# Minibinder edits against a cupin type-2 domain-containing protein

The target is a cupin type-2 domain-containing protein: MRVTRISQAEPFSPVGHEGVGPVRLQGGALTPTSDFTVALSHYLPGAEAQLAPQEAETVYVVLSGELTMSSEGTDEVLTALDSVHFTVGTLRTVTNTTTLPASMLVIRATS

Starting binder: DQKALLAELARFIDATQDMIESLEERAANSSDKEGKASLEKHAKFLKKFKAAQEYEYDLEYAKQ

Backbone model:
Amino acid sequence: MRVTRISQAEPFSPVGHEGVGPVRLQGGALTPTSDFTVALSHYLPGAEAQLAPQEAETVYVVLSGELTMSSEGTDEVLTALDSVHFTVGTLRTVTNTTTLPASMLVIRATS
Amino acid sequence: DQKALLAELARFIDATQDMIESLEERAANSSDKEGKASLEKHAKFLKKFKAAQEYEYDLEYAKQ
């Protein structure tokens, strides 16, 4: 059993993100995993994960606030405990179009 | 109910503050210049995020 306390989670800087601050919960160097990683991402008002393909199978679970998920011409607004699944290679954006903060879990397969 | 929402927002704000304090302490104790700068940058980001959470709290409180 390996626990990450949130105050000790390691930050990282993903390419193609504006106003987004992620921390690694599981699957980093200190918390190696076999099949998936988990991050917590903080989205400032107006923040965006720019259009890019998912590098691996991915699930987002919104924890707080409201985030708009866009893929293949469809927009979906997700709020607390809503989730979305993406196959590898799926082009998507994530935006916080509100004046309030949002946060979500990012669960990714290790490919 | 508003009381429950305000309590939840306060817990998120407290968690963000704990992260900021931890990052600042780790940065202060770091001898790695690049790692120190990264920790300080993320702490600065979370201070902006906390300010946004506090704004959300104030908006909810004002609905009384």
């Amino acid at each position: 059993m390996r626990v990450t306390r949130i105050s000790q989670a390691e930050p990282f800087s993903p390419v193609g993100h504006e106003g987004v601050g992620p921390v690694r919960l599981q699957g980093g160097a200190l918390t190696p995993t076999s099949d998936f990683t988990v991050a917590l991402s903080h989205y400032l008002p107006g923040a965006e994960a720019q259009l890019a393909p998912q590098e691996a199978e991915t699930v987002y679970v919104v924890l707080s606030g409201e985030l708009t998920m866009s893929s293949e011409g469809t927009d979906e607004v997700l709020t607390a405990l809503d989730s979305v699944h993406f196959t590898v290679g799926t082009l998507r954006t994530v935006t916080n179009t509100t004046t309030l903060p949002a946060s979500m879990l990012v669960i990714r397969a290790t490919s | 109910d508003q009381k429950a929402l305000l309590a939840e927002l306060a817990r998120f704000i407290d968690a963000t503050q704990d992260m900021i304090e931890s990052l600042e302490e780790r940065a202060a104790n770091s001898s790695d210049k690049e790692g120190k700068a990264s920790l300080e940058k993320h702490a600065k980001f979370l201070k902006k995020f906390k300010a946004a959470q506090e704004y959300e709290y104030d908006l909810e409180y004002a609905k009384q």

Every structure and binding outcome here comes from computation, not from experiment.

## K48V and Q53F

The mutant carrying K48V and Q53F is predicted to bind far worse than the starting design, which remains the parent. In the parent's second helix, Lys48 rests against target Leu44 and Gln53 against target Pro101.

The mutant cannot be placed reliably on the target, so there are no new contacts to compare. Valine is shorter than lysine and a poorer helix former, and phenylalanine is bulkier than glutamine, so either edit could contribute.

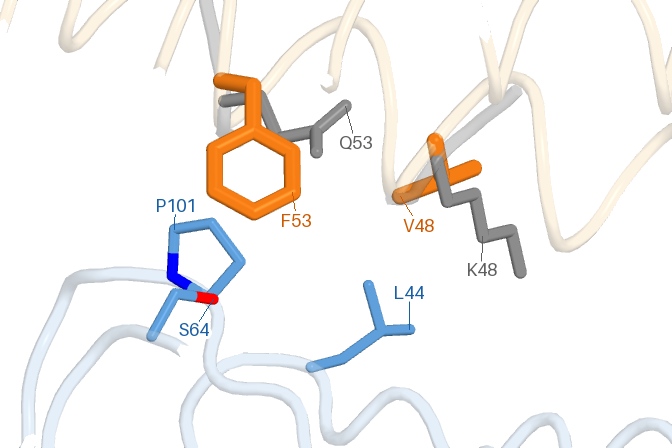
Q53F and K48V near target Leu44, Ser64 and Pro101, with old side chains in gray, new ones in orange and target residues in blue. These views use one predicted model apiece and draw its polar contacts as dashes; some don't hold up in repeat predictions, and the text doesn't count them.

## G35Y

G35Y has a positive predicted effect, and this mutant becomes the parent. Gly35, in the binder's second helix, has no lasting contact with the target, whereas tyrosine lies against Glu10 in a target loop and forms a hydrogen bond with it.

Binder Arg26 also gains hydrogen bonds to the backbone of target Ser7 and Gln8. The benefit plausibly comes from a fuller polar network along this stretch, and replacing a flexible glycine may steady the helix too.

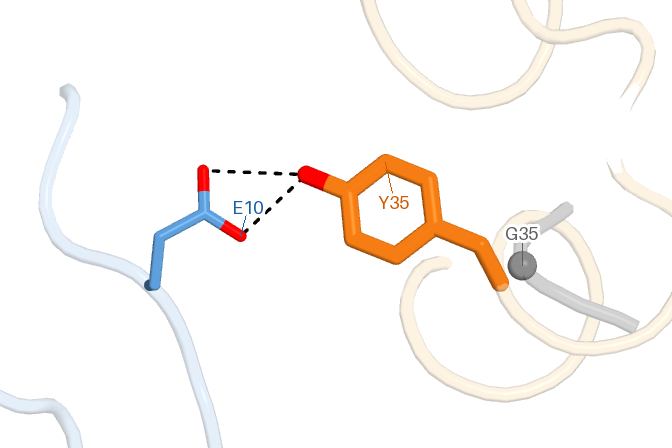
G35Y beside target Glu10.

## F45M

With F45M, the design is predicted to bind worse, so the parent keeps Phe45. This second-helix ring covers target Gly19, Val20, Gly21, His42 and Leu44. Methionine retains only Gly21 and Leu44, and a new contact between the binder's own His42 and target Pro22 does not compensate. Glycines leave the target backbone exposed, and a broad, flat ring probably covers that surface better than a narrow, flexible chain.

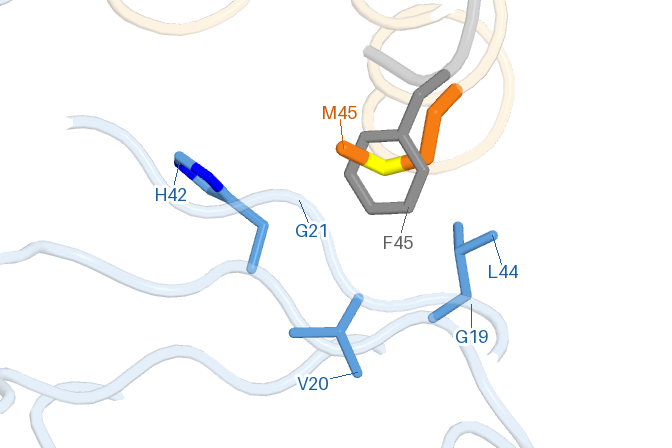
F45M with target Gly19, Val20, Gly21, His42 and Leu44.

## S22G and H42N

Together, S22G and H42N give a mutant that is predicted to bind better, and both join G35Y in the parent. In the first helix, Ser22 hydrogen-bonds to target Gln8 and the backbone of Ser7, while glycine only grazes Ser7. In the second, binder His42 meets target Pro11, Gly21 and Val23, while asparagine keeps just Pro11.

These local losses do not explain the gain. Elsewhere, binder Phe12 picks up target Leu63 and Ser64, and binder Ala52 leaves target Pro45. Smaller side chains may let the helices settle differently, but neither edit can be credited alone.

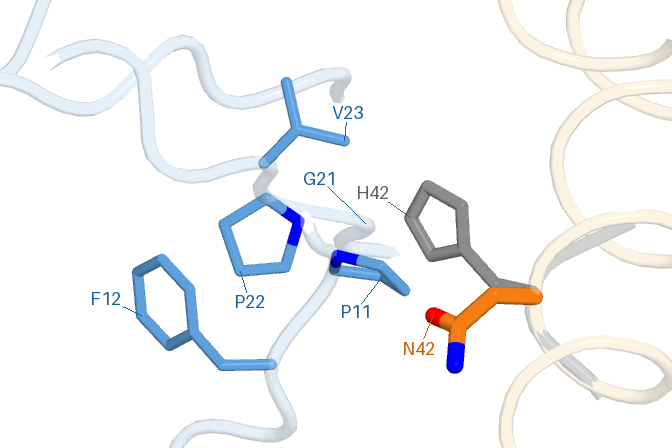
Binder edit H42N with target Pro11, Phe12, Gly21, Pro22 and Val23.

## F12R

F12R leaves predicted binding about the same and is not carried forward. Phe12, in the binder's first helix, touches Leu63 and Ser64 on a target strand. Arginine keeps only Ser64, and binder Ala52 regains target Pro45. Since a charged chain can stand in for the ring, the hydrophobic contact with Leu63 seems to contribute little.

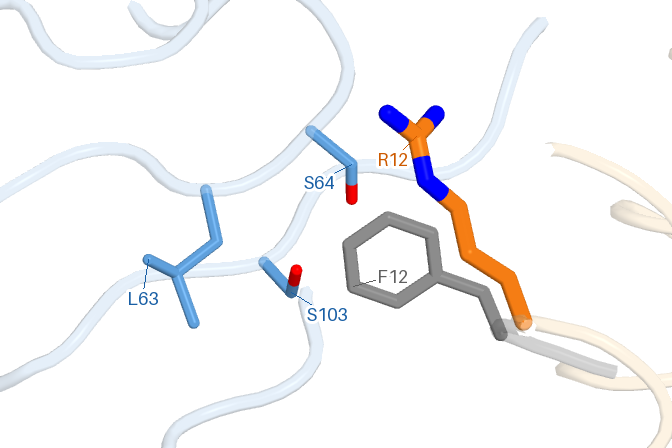
F12R near target Leu63, Ser64 and Ser103.

## A15T

The predicted effect of A15T is neutral, and the parent stays as it is. Ala15, in the first helix, only brushes target Ile6, and the larger threonine makes fuller contact. Binder Ala52 also gains target Pro45, while binder Phe12 loses target Leu63. These small changes may offset one another, or may simply matter little.

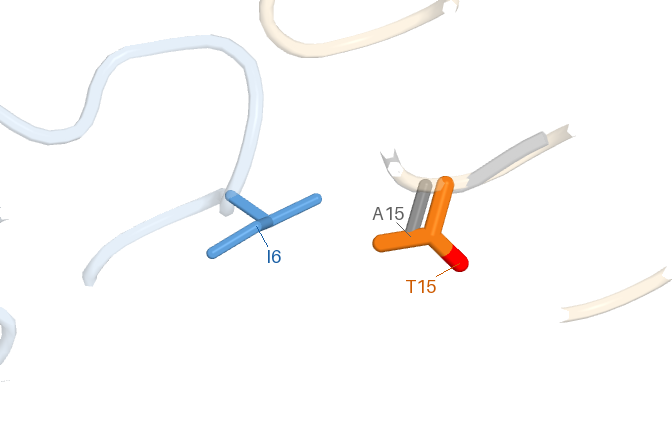
A15T beside target Ile6.

## L23P and F49M

Combining L23P with F49M has a strongly negative predicted effect, and neither is kept. First-helix Leu23 sits against target Pro11, but proline gives this up and merely skims Ser7. Second-helix Phe49 contacts target His42, Tyr43, Leu44, Pro101 and Ala102, of which methionine keeps His42 and Pro101.

The wider interface shifts as well. Binder Phe12 loses target Leu63 and Ser64, and binder Met19 loses Ile6, while binder Leu9, Ala52 and Glu56 gain contacts with target Leu100, Pro45 and Thr99, respectively. Proline may distort the helix and methionine may underfill the ring's site, but their shares cannot be separated.

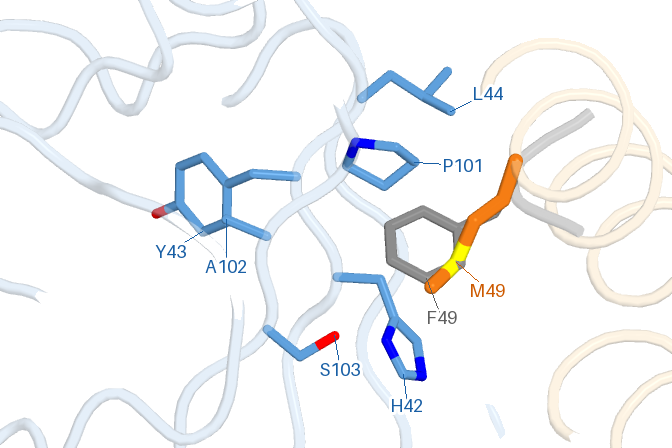
F49M with target His42, Tyr43, Leu44, Pro101, Ala102 and Ser103.

## G22Q and Y35R

The G22Q and Y35R mutant is predicted to bind worse, leaving the parent unchanged. Gln22 makes fuller contact with target Ser7 than glycine does, and Arg35 replaces the tyrosine's hydrogen bond to target Glu10 with a salt bridge.

Both look reasonable locally, yet binder Arg26 loses its hydrogen bond to the target Ser7 backbone, and binder Phe12 leaves target Leu63 and Ser64. Added bulk at position 22 might push the first helix out of place, although the arginine could also be responsible.

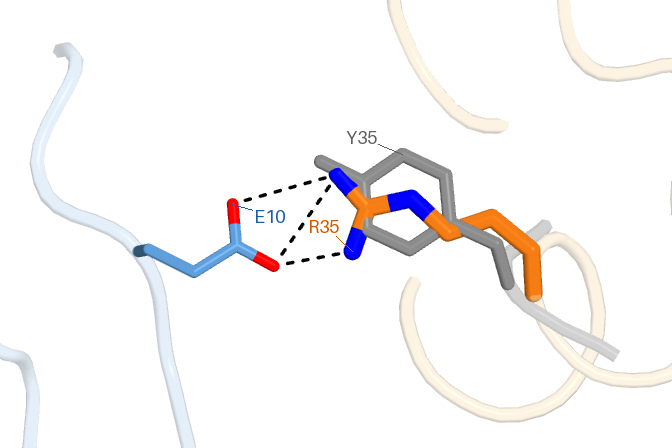
Y35R beside target Glu10.

## A15L and F45L

For A15L with F45L, the predicted effect is negative, and the pair is dropped. Leu15, like alanine, hardly reaches target Ile6. Leu45 preserves the ring's contacts with target Gly19, Val20, Gly21 and Leu44 but misses His42, and binder Phe12 loses target Leu63 and Ser64. Methionine at position 45 also misses target His42, which suggests that the ring's reach matters, though A15L may share the blame here.

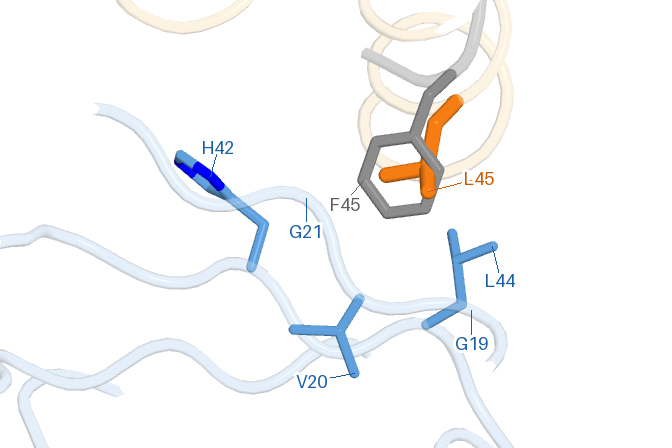
F45L with target Gly19, Val20, Gly21, His42 and Leu44.

## A15W and F45S

With A15W and F45S, the binder is predicted to bind far worse, and the parent stands. No dependable arrangement of the complex emerges, so any explanation rests on the parent's contacts. Small, polar serine is unlikely to cover the target surface beneath Phe45, and tryptophan may be too large beside target Ile6.

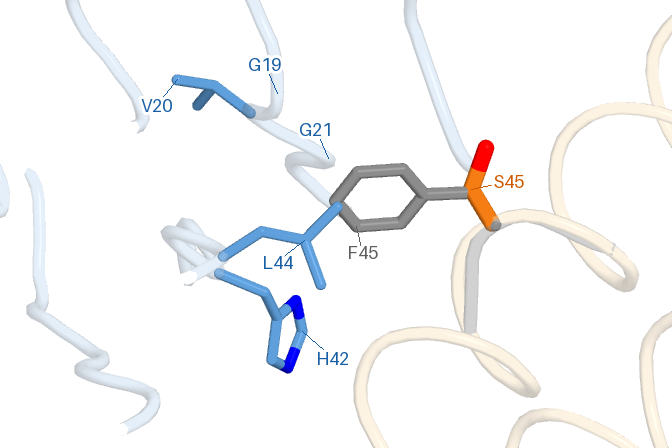
F45S laid onto the parent's pose, with target Gly19, Val20, Gly21, His42 and Leu44.

## Q53S

The Q53S mutant is predicted to bind worse, so Gln53 stays. Glutamine lies against target Pro101, which the shorter serine scarcely reaches, and no other contact changes. Both side chains are polar, so lost reach is the likely cost: the carbon portion of a polar residue can provide useful packing.

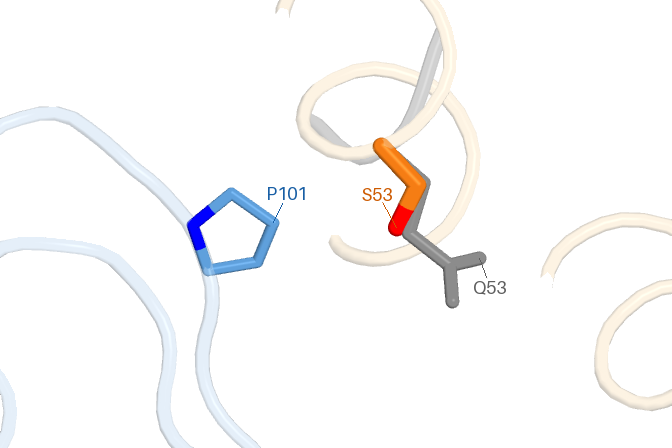
Q53S beside target Pro101.

## E8N and Q53M

Pairing E8N with Q53M has a negative predicted effect, and neither enters the parent. Binder position 8, in the first helix, makes no persistent target contact as glutamate or asparagine. Met53 meets target Pro101 just as glutamine does.

The contacts do not explain this result. Asparagine removes a charge and is less favorable in a helix, while methionine lacks glutamine's polar tip, and either could matter.

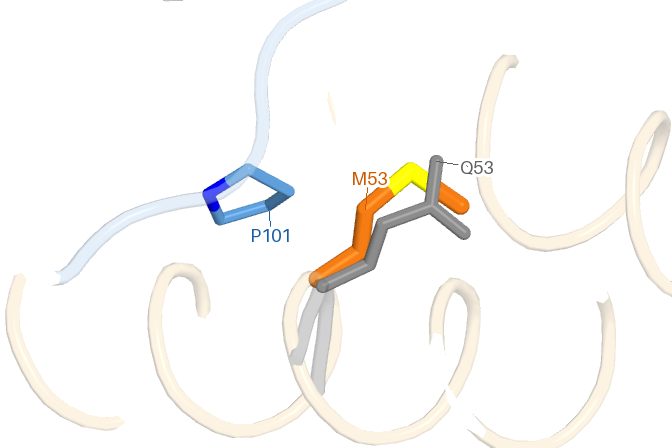
Q53M beside target Pro101.

## F49W

F49W has a large negative predicted effect, and the parent retains Phe49. Tryptophan keeps contact with target His42, Leu44 and Pro101, adds Ser103 and hydrogen-bonds to the backbone of Ala102. However, the packing against target Tyr43 and Ala102 disappears, and binder Phe12 comes away from target Leu63 and Ser64.

The larger ring probably cannot sit as phenylalanine does and shifts the binder. A new hydrogen bond need not make up for a poorer fit.

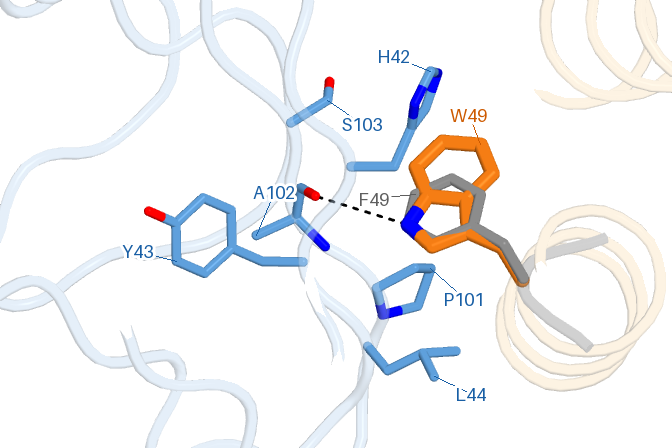
F49W with target His42, Tyr43, Leu44, Pro101, Ala102 and Ser103.

## F49T and A52W

A mutant with F49T and A52W is predicted to bind worse and is set aside. Of the target residues around Phe49, threonine reaches only His42. One helical turn along, Trp52 keeps alanine's contact with target Pro101 and adds Pro45. Binder Phe45 and Leu46 both lose target His42. Extra bulk nearby apparently does not replace the ring at position 49, although the edits' separate effects are unknown.

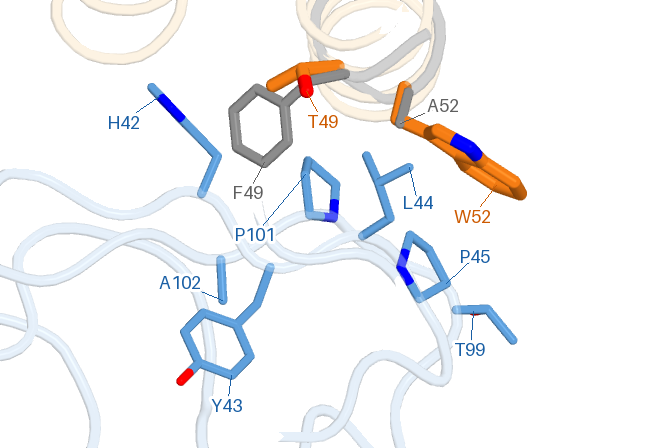
F49T and A52W with target His42, Tyr43, Leu44, Pro45, Thr99, Pro101 and Ala102.

## L46M

Predicted binding is essentially unchanged by L46M, so the parent keeps Leu46. Both leucine and methionine reach target His42 from the second helix, and nothing changes elsewhere. That fits an exchange between hydrophobic side chains of similar size.

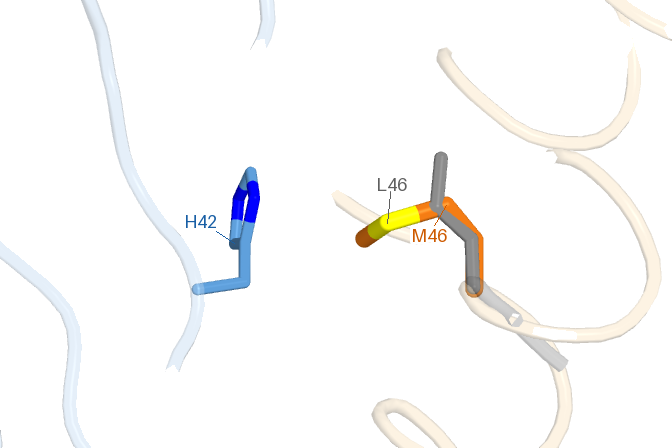
L46M beside target His42.

## L23A and Y35E

The predicted effect of L23A with Y35E is negative, and both are discarded. Ala23 loses leucine's contact with target Pro11 and has only a glancing one with Ser7. Glu35 replaces the hydrogen bond to target Glu10 with a negative charge close to that acidic residue. Lost packing and charge repulsion are both plausible costs, and this mutant does not distinguish them.

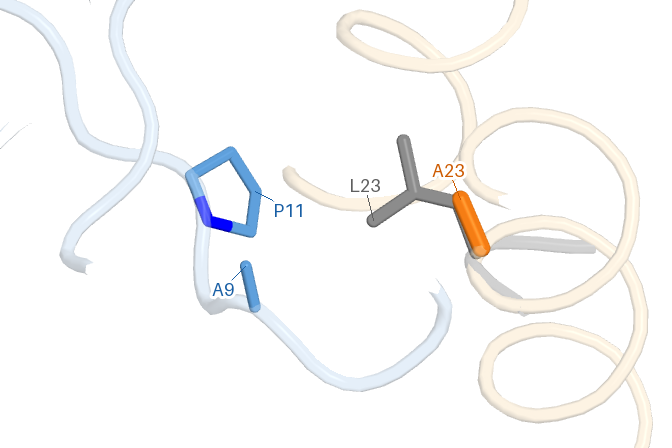
L23A near target Ala9 and Pro11.

## L46S

The L46S mutant is predicted to bind about as well as the parent and does not replace it. Serine gives up leucine's contact with target His42 and forms no stable substitute. Taken with L46M, this suggests that position 46 adds little, perhaps because binder Met19, Phe45 and Phe49 already surround that histidine.

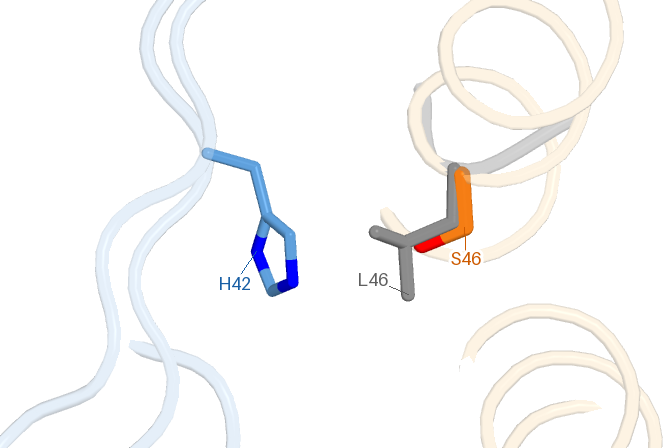
L46S beside target His42.

## The final design: S22G, G35Y and H42N

The best design of the series carries S22G, G35Y and H42N. It is predicted to bind far better than the start, and its interface is modelled with confidence.

Final binder: DQKALLAELARFIDATQDMIEGLEERAANSSDKEYKASLEKNAKFLKKFKAAQEYEYDLEYAKQ

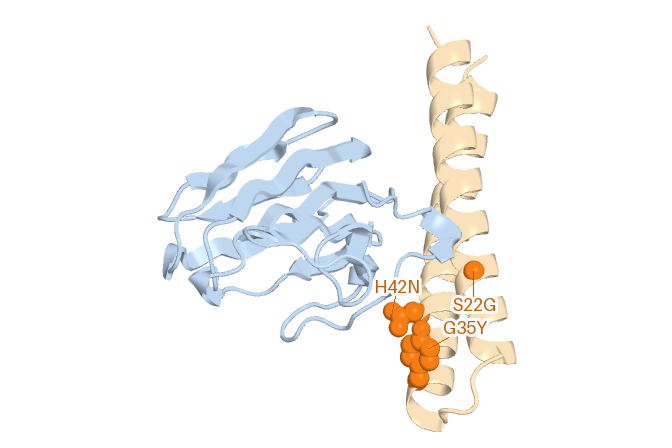
The whole final complex, with the target in pale blue, the binder in pale orange and side chains that differ from the start as orange spheres.

## What this target wants from a binder

The predictions favor phenylalanine at binder positions 45 and 49. Phe45 covers target Gly19 through Gly21, Phe49 reaches Tyr43, Pro101 and Ala102, and both meet target His42 and Leu44. Shape appears to count as well as hydrophobicity, since F45M and F49W each lower predicted binding alone. Nearby, glutamine is the preferred residue among those tried at position 53, against target Pro101.

Along target Ser7 through Glu10, the predictions favor polar partners: binder Tyr35 hydrogen-bonding to Glu10, and binder Arg26 bonding to the backbone while forming a salt bridge with Glu10. They also favor Gly22 and Asn42 as a pair. Binder Leu23 against target Pro11 looks worth keeping, although it is only changed alongside other edits. Binder Met19, Arg26, Leu39, Tyr55 and Glu56 contact the target but are never varied, so their importance is untested.

Binder positions 12, 15 and 46 tolerate the single edits tried. The predictions argue against replacing either central phenylalanine or shortening Gln53. On the weaker evidence of paired edits, they also discourage proline or alanine at position 23 and a charged residue in place of Tyr35.